Side-chain preferences of an antibody Fv designed against a molybdopterin synthase sulfur carrier subunit

The target was the molybdopterin synthase sulfur carrier subunit of Caldisericum exile: MIKVLFFGEVKRILNKDFIEFDFTGSLSALKNELANTFPEVASVLNTCAFAVNKEYKTLNYELKGNEEVAIIPPVGGG

The starting Fv, numbered sequentially along each chain, was: VH: EVQLQQPGPVLVKPGASVRMSCKASGYTITDSWMNWVKQSHGKSLEWIGIIIHRFRLTKYNQKFKGKATLTVDTSSSTAYMELNSLTSEDSAVYYCTRQDFNINTYTPMDYWGQGTSVTVSS VL: DVVLTQTPLSLPVNIGDQASISCKSTKSLLFRNGEYLLDWYLQKPGQSPQLLIYLASKRASGVPDRFSGSGSGTDFTLKISRVEAEDLGVYYCFQSMYSRTFGSGTKLEIK

Computed backbone of the complex, before any changes:
């Protein structure tokens, strides 16, 4: 089970601080699932950085299944 | 085969609440999303809200915030909608409809319940 | 809020006619990868709505090929090449890009 934390514009659009669920795959796959679930944030997600357990990772990082993912939009815009 | 079974017509008094069910079979209810849709007497369809059990998330049409509450009971494979403070404007047919989960693409509302007719009378 | 405007509201036809239904959105429904989050539903008399077309142009499983969807941006069309009696009912467009909204409906009925 992973925990996904939302910040900035993503948090405001979703009106949600975080979600928790079972996920297998890369950060790229996670981003894709979130975009398909919440089309309203899809374009903003393309501008976000992803951190796993407080360390920035590239989208090809493979999640190990019990991690915290922060989705961090850029300051001042998308 | 996927089926969504909803109860038959109900008659309720103004000011009361009603909770209606949508029993899912032929798939695992937690692997999909459940939408609820209102149709007033022979009129257009209105989206009420969605429950995404995978994320423990509900989202509502602003018109129905505070009016409708969506839940899922995984042990009985049943989705529920509760409508509170009923008025004659709540008299309608209410549909549940599933949206299958797919990590790679958008999926539409592919299966619908038969609808529950709610009549609010004074 | 996104409004979907369907025209015509009523479409009388003879069996075997071509039929064309328009859906216009107040905002672009472009999602990504050239996909548009615009679906079409048919509600036959006395029945629940049923999915016909999703992503503007993809036919749902079991939908005959006489149904086709097209369009982009804000302008979408559902076409029926040869209307059959089982096609009669109310057609709704639906968008899920910005919240979720239905069009007002187009009733396909016998002339």
């Amino acid at each position: 089970m992973i925990k996904v934390l939302f910040f900035g514009e993503v948090k405001r659009i979703l009106n949600k601080d975080f979600i928790e669920f079972d996920f297998t795959g890369s950060l790229s796959a996670l981003k894709n699932e979130l975009a398909n679930t919440f089309p309203e944030v899809a374009s903003v997600l393309n501008t976000c950085a992803f951190a796993v357990n407080k360390e920035y990772k590239t989208l090809n990082y493979e999640l190990k299944g019990n991690e915290e993912v922060a989705i961090i939009p850029p300051v001042g815009g998308g | 085969e996927v089926q969504l079974q909803q109860p038959g017509p109900v008659l309720v008094k103004p000011g009361a609440s009603v909770r209606m069910s949508c029993k899912a079979s032929g798939y695992t209810i937690t692997d999909s999303w459940m939408n609820w849709v209102k149709q007033s007497h022979g009129k257009s369809l209105e989206w009420i809200g969605i429950i995404i059990h995978r994320f423990r998330l509900t989202k509502y049409n602003q018109k129905f915030k505070g009016k409708a509450t969506l839940t899922v009971d995984t042990s009985s494979s049943t989705a529920y909608m509760e409508l509170n403070s009923l008025t004659s404007e709540d008299s309608a047919v209410y549909y549940c409809t599933r949206q299958d989960f797919n990590i790679n693409t958008y999926t539409p509302m592919d299966y619908w319940g038969q609808g529950t007719s709610v009549t609010v009378s004074s | 809020d996104v409004v979907l405007t369907q025209t015509p509201l009523s479409l009388p036809v003879n069996i075997g006619d071509q039929a064309s239904i328009s859906c216009k959105s107040t905002k672009s429904l472009l999602f990504r990868n050239g996909e548009y989050l615009l679906d079409w539903y048919l509600q036959k008399p006395g029945q629940s709505p049923q999915l016909l077309i999703y992503l503007a142009s993809k036919r749902a499983s079991g939908v005959p090929d006489r149904f086709s969807g097209s369009g982009s941006g804000t302008d979408f069309t559902l076409k029926i090449s040869r209307v059959e009696a089982e096609d009669l009912g109310v057609y709704y467009c639906f968008q899920s890009m910005y919240s979720r909204t239905f069009g007002s409906g187009t009733k396909l009925e016998i002339k």

Every structure and binding outcome described here came from prediction, and none from experiment.

The first mutant combined VH p.Arg54Lys with VL p.Ser96Asn and gave a large predicted loss. In CDR-H2, Arg54 had rested against target Phe21, formed a salt bridge with Glu33 and hydrogen-bonded to the Asp22 backbone. Lysine preserved all but that hydrogen bond, perhaps because it lacks arginine's broad guanidinium group. VL position 96 remained peripheral, while VL Arg32 lost its bond to target Asn32. Neither edit could be blamed individually, and the starting design remained the parent sequence.

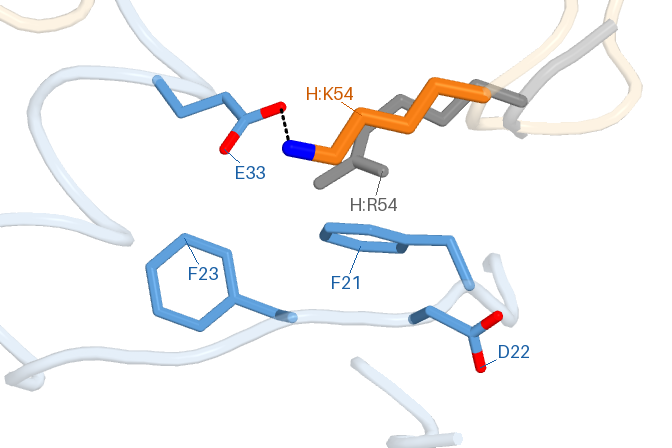
VH p.Arg54Lys beside target Phe21, Asp22 and Glu33, with the old side chain in gray, the new one in orange and target residues in blue. Throughout, dashed lines are the polar contacts of just the one model drawn; the text counts only contacts that most of the models share.

VH p.Asn104Lys together with VL p.Arg32Tyr was predicted to be damaging. VH position 104, in CDR-H3, only grazed target Asn36 with either side chain. The clearer change lay in CDR-L1, where Arg32 had hydrogen-bonded to target Asn32 and Asn36, and tyrosine instead leaned on Ala35 and Ala42. Nonpolar contact seemed a poor substitute for bonds to these helical asparagines.

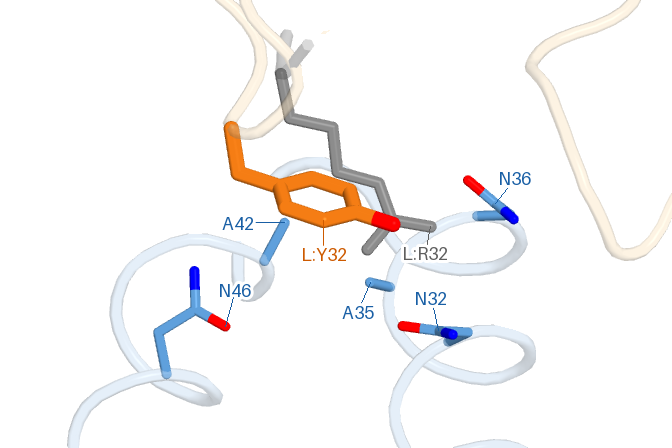
VL p.Arg32Tyr with target Asn32, Ala35, Asn36 and Ala42.

A mutant carrying VH p.Trp33Tyr, VH p.Phe101Val and VL p.Leu37Met was predicted to diminish binding. Tyrosine in CDR-H1 retained tryptophan's contact with target Thr37 and added a hydrogen bond, and methionine lay against target Pro39 as leucine had. However, the small valine largely withdrew from target Glu33, and VL Arg32 released target Asn32. New backbone bonds from CDR-H3 to target Asn36 apparently did not compensate.

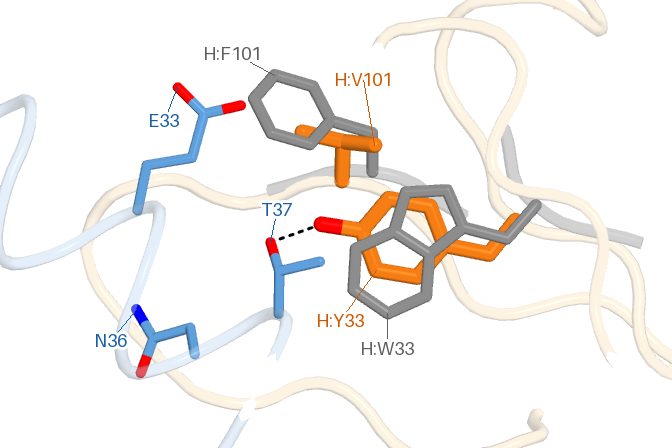
VH p.Trp33Tyr and p.Phe101Val near target Glu33, Asn36 and Thr37.

On its own, VH p.Tyr106Val was predicted to be advantageous. The tyrosine in CDR-H3 had scarcely reached target Asn36, whereas valine settled against it. A compact, branched side chain probably fitted beside the helix more readily than a long aromatic one. This mutant became the parent sequence.

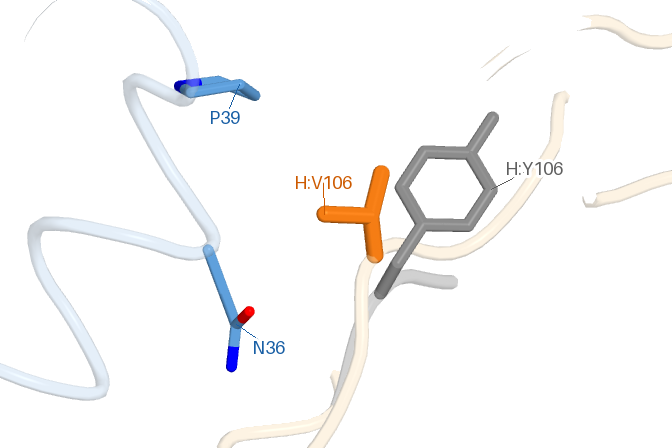
VH p.Tyr106Val next to target Asn36 and Pro39.

For VL p.Phe31His, the predicted loss was large. Phenylalanine in CDR-L1 had covered a nonpolar patch formed by target Ala35, Pro39 and Ala42. Histidine kept these contacts and even bonded to the Ala35 backbone, but the adjacent VL Arg32 lost its hydrogen bonds to target Asn32 and Asn36. The polar ring may have suited the patch less well and unsettled its neighbor.

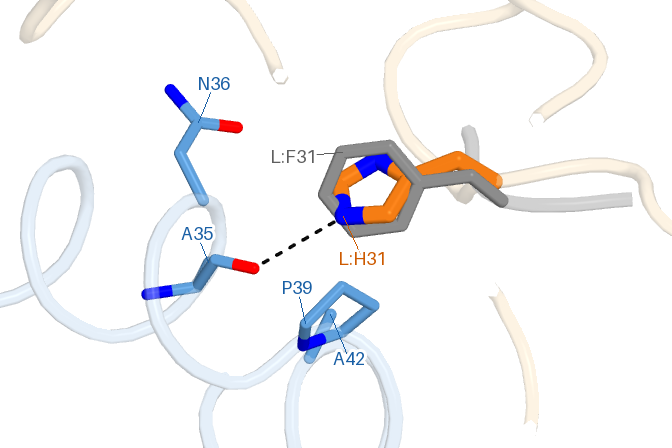
VL p.Phe31His against target Ala35, Pro39 and Ala42.

Combining VH p.Trp33Tyr, VL p.Arg32Phe and VL p.Met97Val was predicted to diminish binding sharply. Tyrosine again bonded to target Thr37, but phenylalanine, which cannot donate a side-chain hydrogen bond, traded target Asn32 and Asn36 for Ala35 and Ala42. In CDR-L3, valine fell short of target Pro39, against which methionine had rested. The backbone bond from VH Ile103 to target Asn32 also disappeared, so several changes could have contributed.

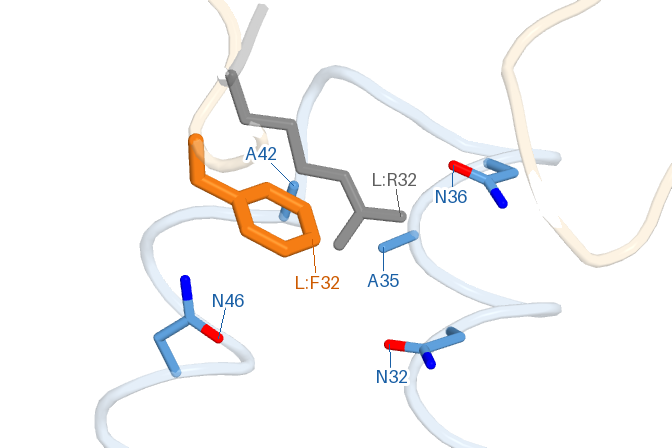
VL p.Arg32Phe among target Asn32, Ala35, Asn36 and Ala42.

The single edit VL p.Met97Pro was predicted to be severely damaging. Proline only brushed target Pro39 and Glu40, and VH Ile103 again lost its bond to target Asn32. Its short ring probably could not replace methionine's reach and may also have constrained the loop. Added contacts from VH Ile52 to target Phe38 and from VH Lys59 to target Glu40 did not rescue the mutant.

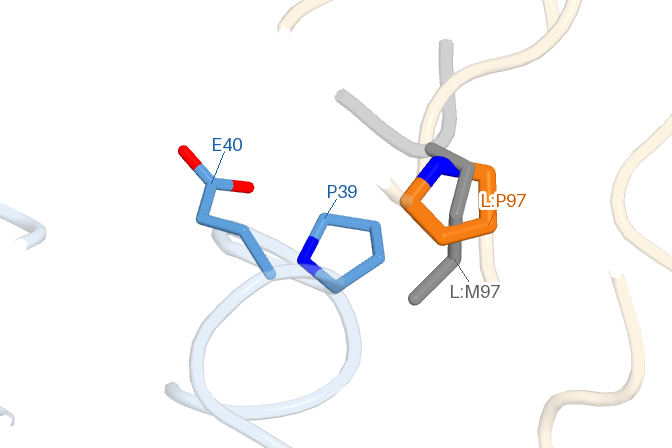
VL p.Met97Pro facing target Pro39 and Glu40.

VH p.Asn102Pro, VL p.Leu37Phe and VL p.Ser99Gln together produced a large predicted loss. In the parent sequence, these positions had respectively skimmed target Asn36, rested on Pro39 and made a backbone hydrogen bond to Glu40. The mutant could not be placed on the target with confidence, so its contacts offered no explanation.

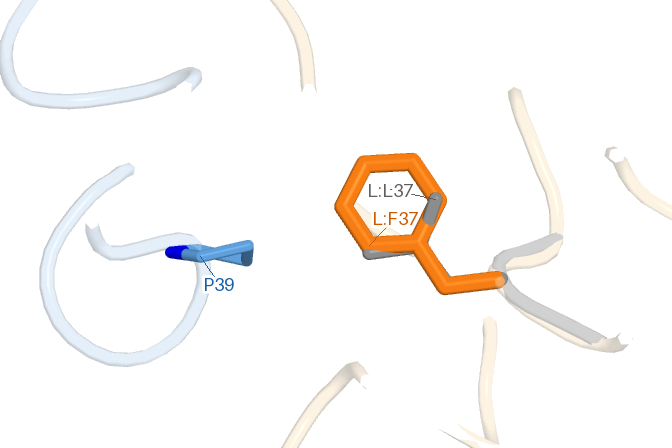
VL p.Leu37Phe near target Pro39, with the mutant superimposed on the pose of the parent sequence.

The combination of VH p.Val106His, VL p.Leu37Ser and VL p.Ser99Tyr was predicted to be highly damaging. Histidine added hydrogen bonds to target Asn36 and contact with Pro39. Yet the small, polar serine gave up most of leucine's contact with target Pro39, and VL position 99 lost its backbone bond to target Glu40. VH Ile103 and VL Arg32 both let go of target Asn32, suggesting that a richer local network had come with wider disruption.

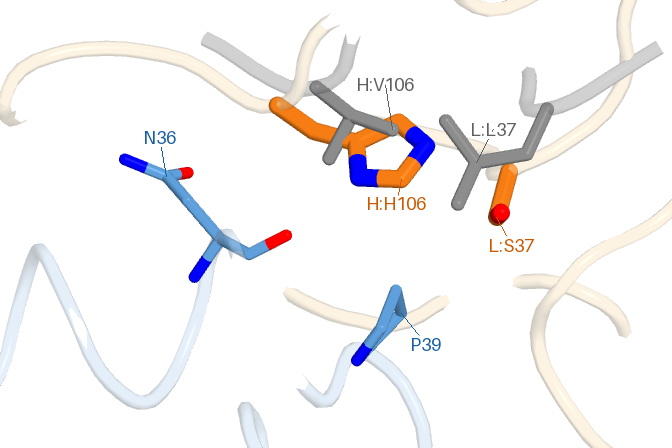
VH p.Val106His and VL p.Leu37Ser around target Asn36 and Pro39.

VL p.Phe31Val alone was predicted to diminish binding greatly. Valine still met target Pro39 but no longer reached Ala35 or Ala42, and the bonds from VH Ile103 and VL Arg32 to target Asn32 were lost. Taken with the histidine result, this implied that the position needed both the breadth and the nonpolar character of phenylalanine.

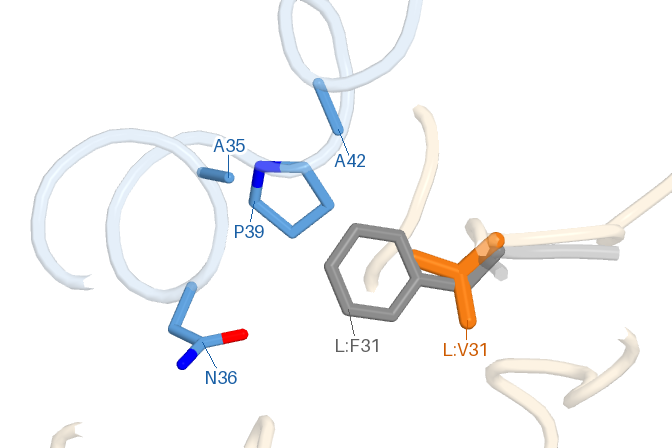
VL p.Phe31Val opposite target Ala35, Pro39 and Ala42.

VH p.Phe101Ile was predicted to be tolerated, with essentially no change. Phenylalanine had lain against target Glu33, whereas isoleucine made no persistent contact, and VH Ile103 also drew away from that glutamate. Nonpolar contact with this charged residue therefore seemed to contribute little. The edit was not carried forward.

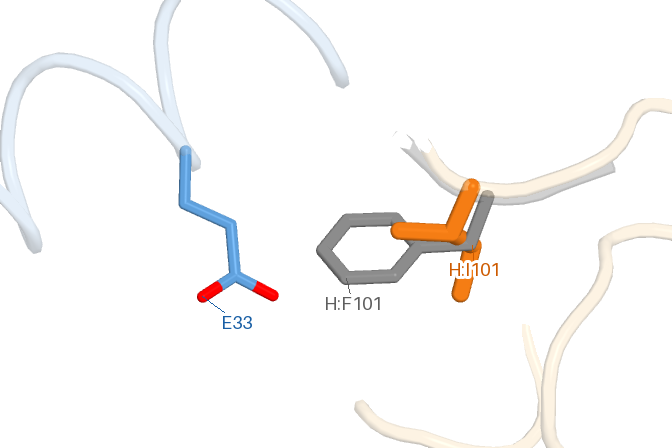
VH p.Phe101Ile beside target Glu33.

Pairing VH p.Phe55Tyr with VH p.Leu57Phe was predicted to boost binding. Phe55 of CDR-H2 had occupied a largely hydrophobic site between a target strand and helix, lined by Ile19, Phe21, Leu34, Thr37 and Phe38. Tyrosine kept that lining and added hydrogen bonds to target Glu33 and Thr37, as suits a hydroxyl at a polar rim. Phe57 offered a broader surface to target Lys16 and Phe38, which leucine had also contacted, and VH Lys59 formed a salt bridge with target Glu40. The edits were not separated, and both entered the parent sequence.

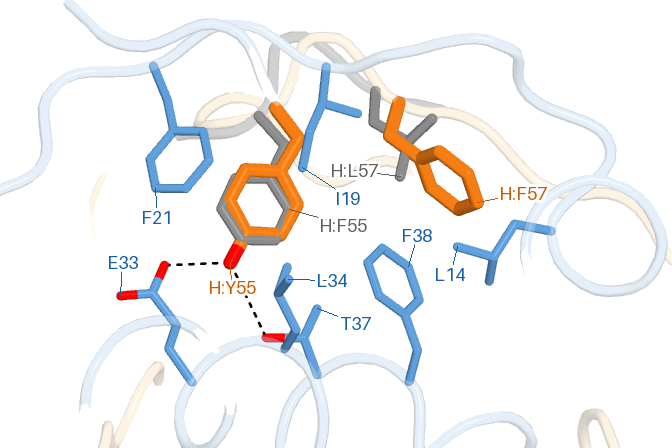
VH p.Phe55Tyr and p.Leu57Phe with target Ile19, Phe21, Glu33, Leu34, Thr37 and Phe38.

With VH p.Thr105Ile and VL p.Asn33Glu, the result was a predicted loss. VH position 105 stayed at the fringe of target Asn36, and VL position 33 had no lasting target contact before or after. The only notable change was that VH Val106 reached target Pro39, so the contacts did not account for the outcome.

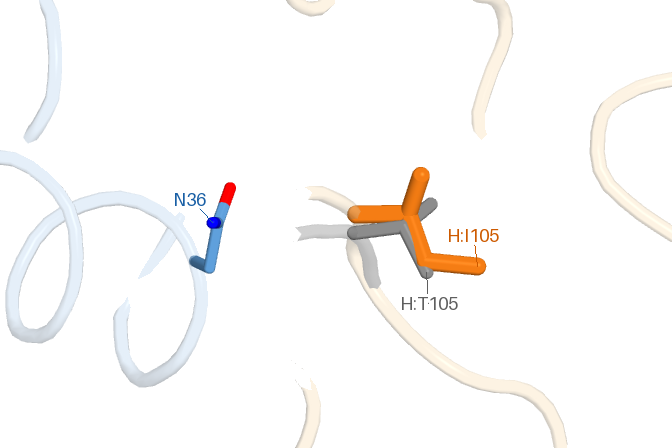
VH p.Thr105Ile near target Asn36.

VH p.Asn102Pro accompanied by VL p.Arg32Asn was predicted to be damaging. Proline came closer to target Asn36 and made a backbone bond with it, but the neighboring VH Ile103 lost its backbone bonds to target Asn32 and Asn36. The new VL asparagine, polar but much shorter than arginine, also missed those residues and merely grazed target Ala42 and Asn46. Either change could have loosened the hold on the helix.

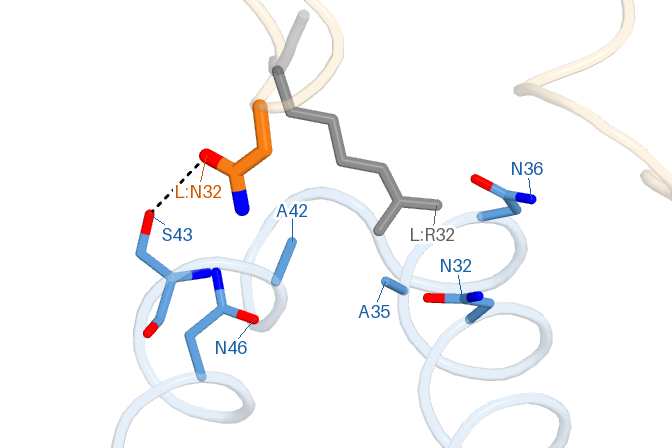
VL p.Arg32Asn with target Asn32, Asn36, Ala42 and Asn46.

A mutant bearing VH p.Arg54Gly and VH p.Tyr55Phe showed a steep predicted loss. The edits removed the side chain that had engaged target Phe21, Asp22 and Glu33, along with the tyrosine hydroxyl. No reliable arrangement of the complex emerged. Because phenylalanine at VH position 55 had been compatible with a defined interface earlier, the missing arginine was the likelier cause.

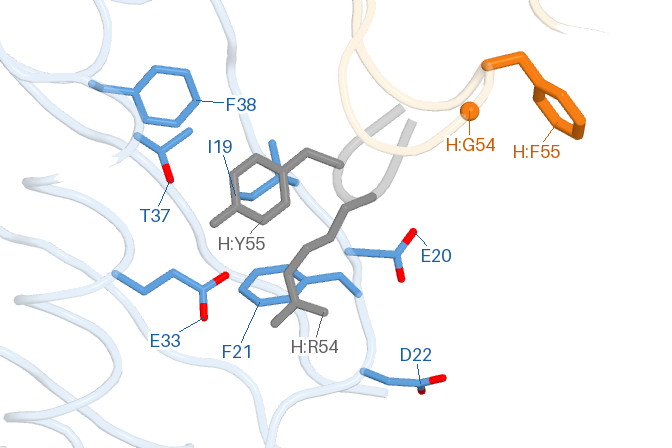
VH p.Tyr55Phe and p.Arg54Gly near target Phe21, Asp22, Glu33 and Thr37, with the mutant superimposed on the pose of the parent sequence.

Together, VH p.Asn104Ser, VL p.Phe31Leu and VL p.Met97Ile were predicted to diminish binding substantially. Serine remained marginal, and isoleucine preserved methionine's contact with target Pro39. Leucine, however, left target Ala35 and Ala42 and hardly met Pro39. VL Leu37 also lost target Pro39, while CDR-H3 lost contacts with target Asn32 and Asn36. The pattern was consistent with VL Phe31 supporting the surrounding interface.

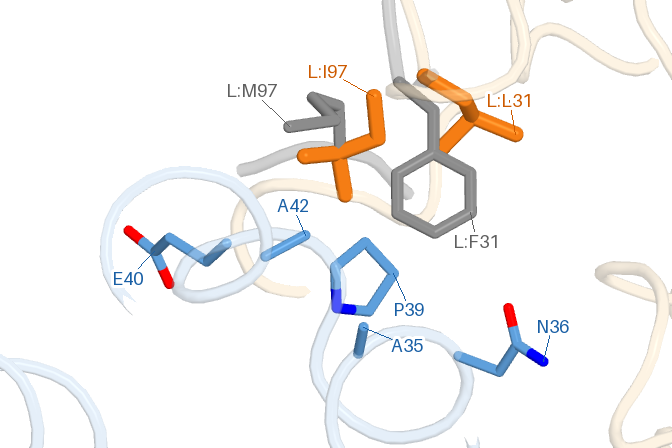
VL p.Phe31Leu and p.Met97Ile around target Ala35, Pro39 and Ala42.

VH p.Trp33Leu, VH p.Ile103Thr and VH p.Thr105Ile yielded a predicted gain. Threonine, branched like isoleucine but more polar, kept the backbone bonds to target Asn32 and Asn36 and the contact with Glu33, and may have better suited these polar surroundings. Leucine retreated from target Thr37, to which VH Tyr55 also ceased to bond, and Ile105 remained peripheral. Meanwhile, VH Ile52 met target Phe38 and VH Val106 met target Pro39. The contacts did not single out a responsible edit, and all three passed into the parent sequence.

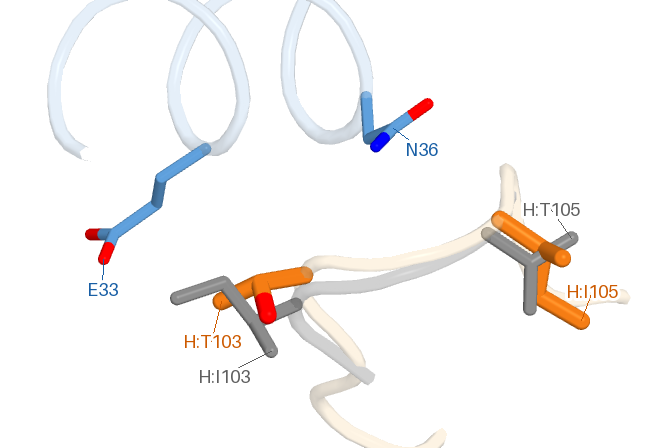
VH p.Ile103Thr and p.Thr105Ile beside target Glu33 and Asn36.

The combination of VH p.Arg56Ser, VH p.Phe101Ile and VL p.Phe31Pro was predicted to be strongly damaging. Serine kept the CDR-H2 backbone bond to target Lys16, and isoleucine here maintained contact with target Glu33. Proline, by contrast, abandoned target Ala35, Pro39 and Ala42, and both VH Thr103 and VL Arg32 lost their bonds to target Asn32. Given the earlier single edits, removal of VL Phe31 was the most plausible cause.

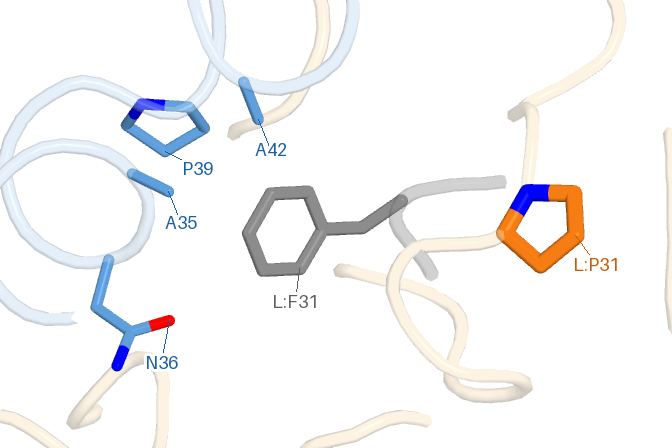
VL p.Phe31Pro across from target Ala35, Pro39 and Ala42.

The best design carried VH p.Trp33Leu, p.Phe55Tyr, p.Leu57Phe, p.Ile103Thr, p.Thr105Ile and p.Tyr106Val, with VL unchanged. Its interface was modelled with confidence, and it showed a large predicted gain over the starting design.

Its sequence was: VH: EVQLQQPGPVLVKPGASVRMSCKASGYTITDSLMNWVKQSHGKSLEWIGIIIHRYRFTKYNQKFKGKATLTVDTSSSTAYMELNSLTSEDSAVYYCTRQDFNTNIVTPMDYWGQGTSVTVSS VL: DVVLTQTPLSLPVNIGDQASISCKSTKSLLFRNGEYLLDWYLQKPGQSPQLLIYLASKRASGVPDRFSGSGSGTDFTLKISRVEAEDLGVYYCFQSMYSRTFGSGTKLEIK

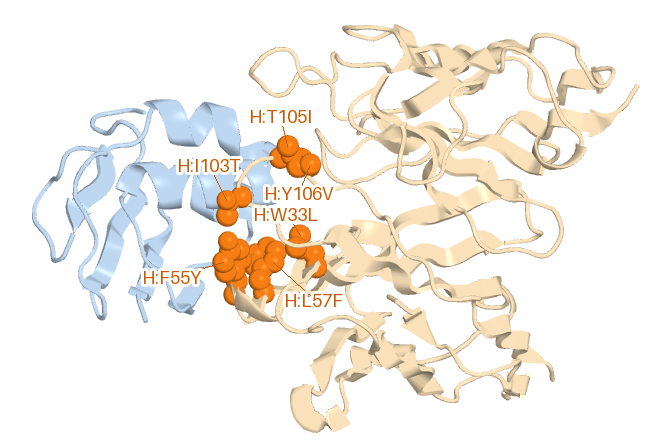
The whole final complex, with the target in pale blue, the Fv in pale orange and side chains differing from the start as orange spheres.

Overall, the predictions favored aromatic coverage of the target's nonpolar surfaces, flanked by well-placed hydrogen bonds. In CDR-H2, this meant tyrosine at VH 55, between target Ile19, Phe21, Leu34 and Phe38, paired with phenylalanine at VH 57 and supported by VH Arg54 reaching target Asp22 and Glu33. On the light chain, the clearest preference was for phenylalanine at VL 31 over target Ala35, Pro39 and Ala42, with the nonpolar VL Leu37 and Met97 also meeting Pro39. Target Asn32 and Asn36 were best served by a long donor, VL Arg32, and by the backbone of VH 103, with a compact valine at VH 106. VH 101 tolerated isoleucine, and VH 33 did not require an aromatic ring.

The predictions disfavored smaller or more polar residues at VL 31 and proline at VL 97. Replacing VH Arg54 or VL Arg32 also accompanied predicted losses, although only in combination with other edits. A new hydrogen bond was not sufficient in itself, and mutants that gave up existing bonds to target Asn32 were consistently predicted to bind less well.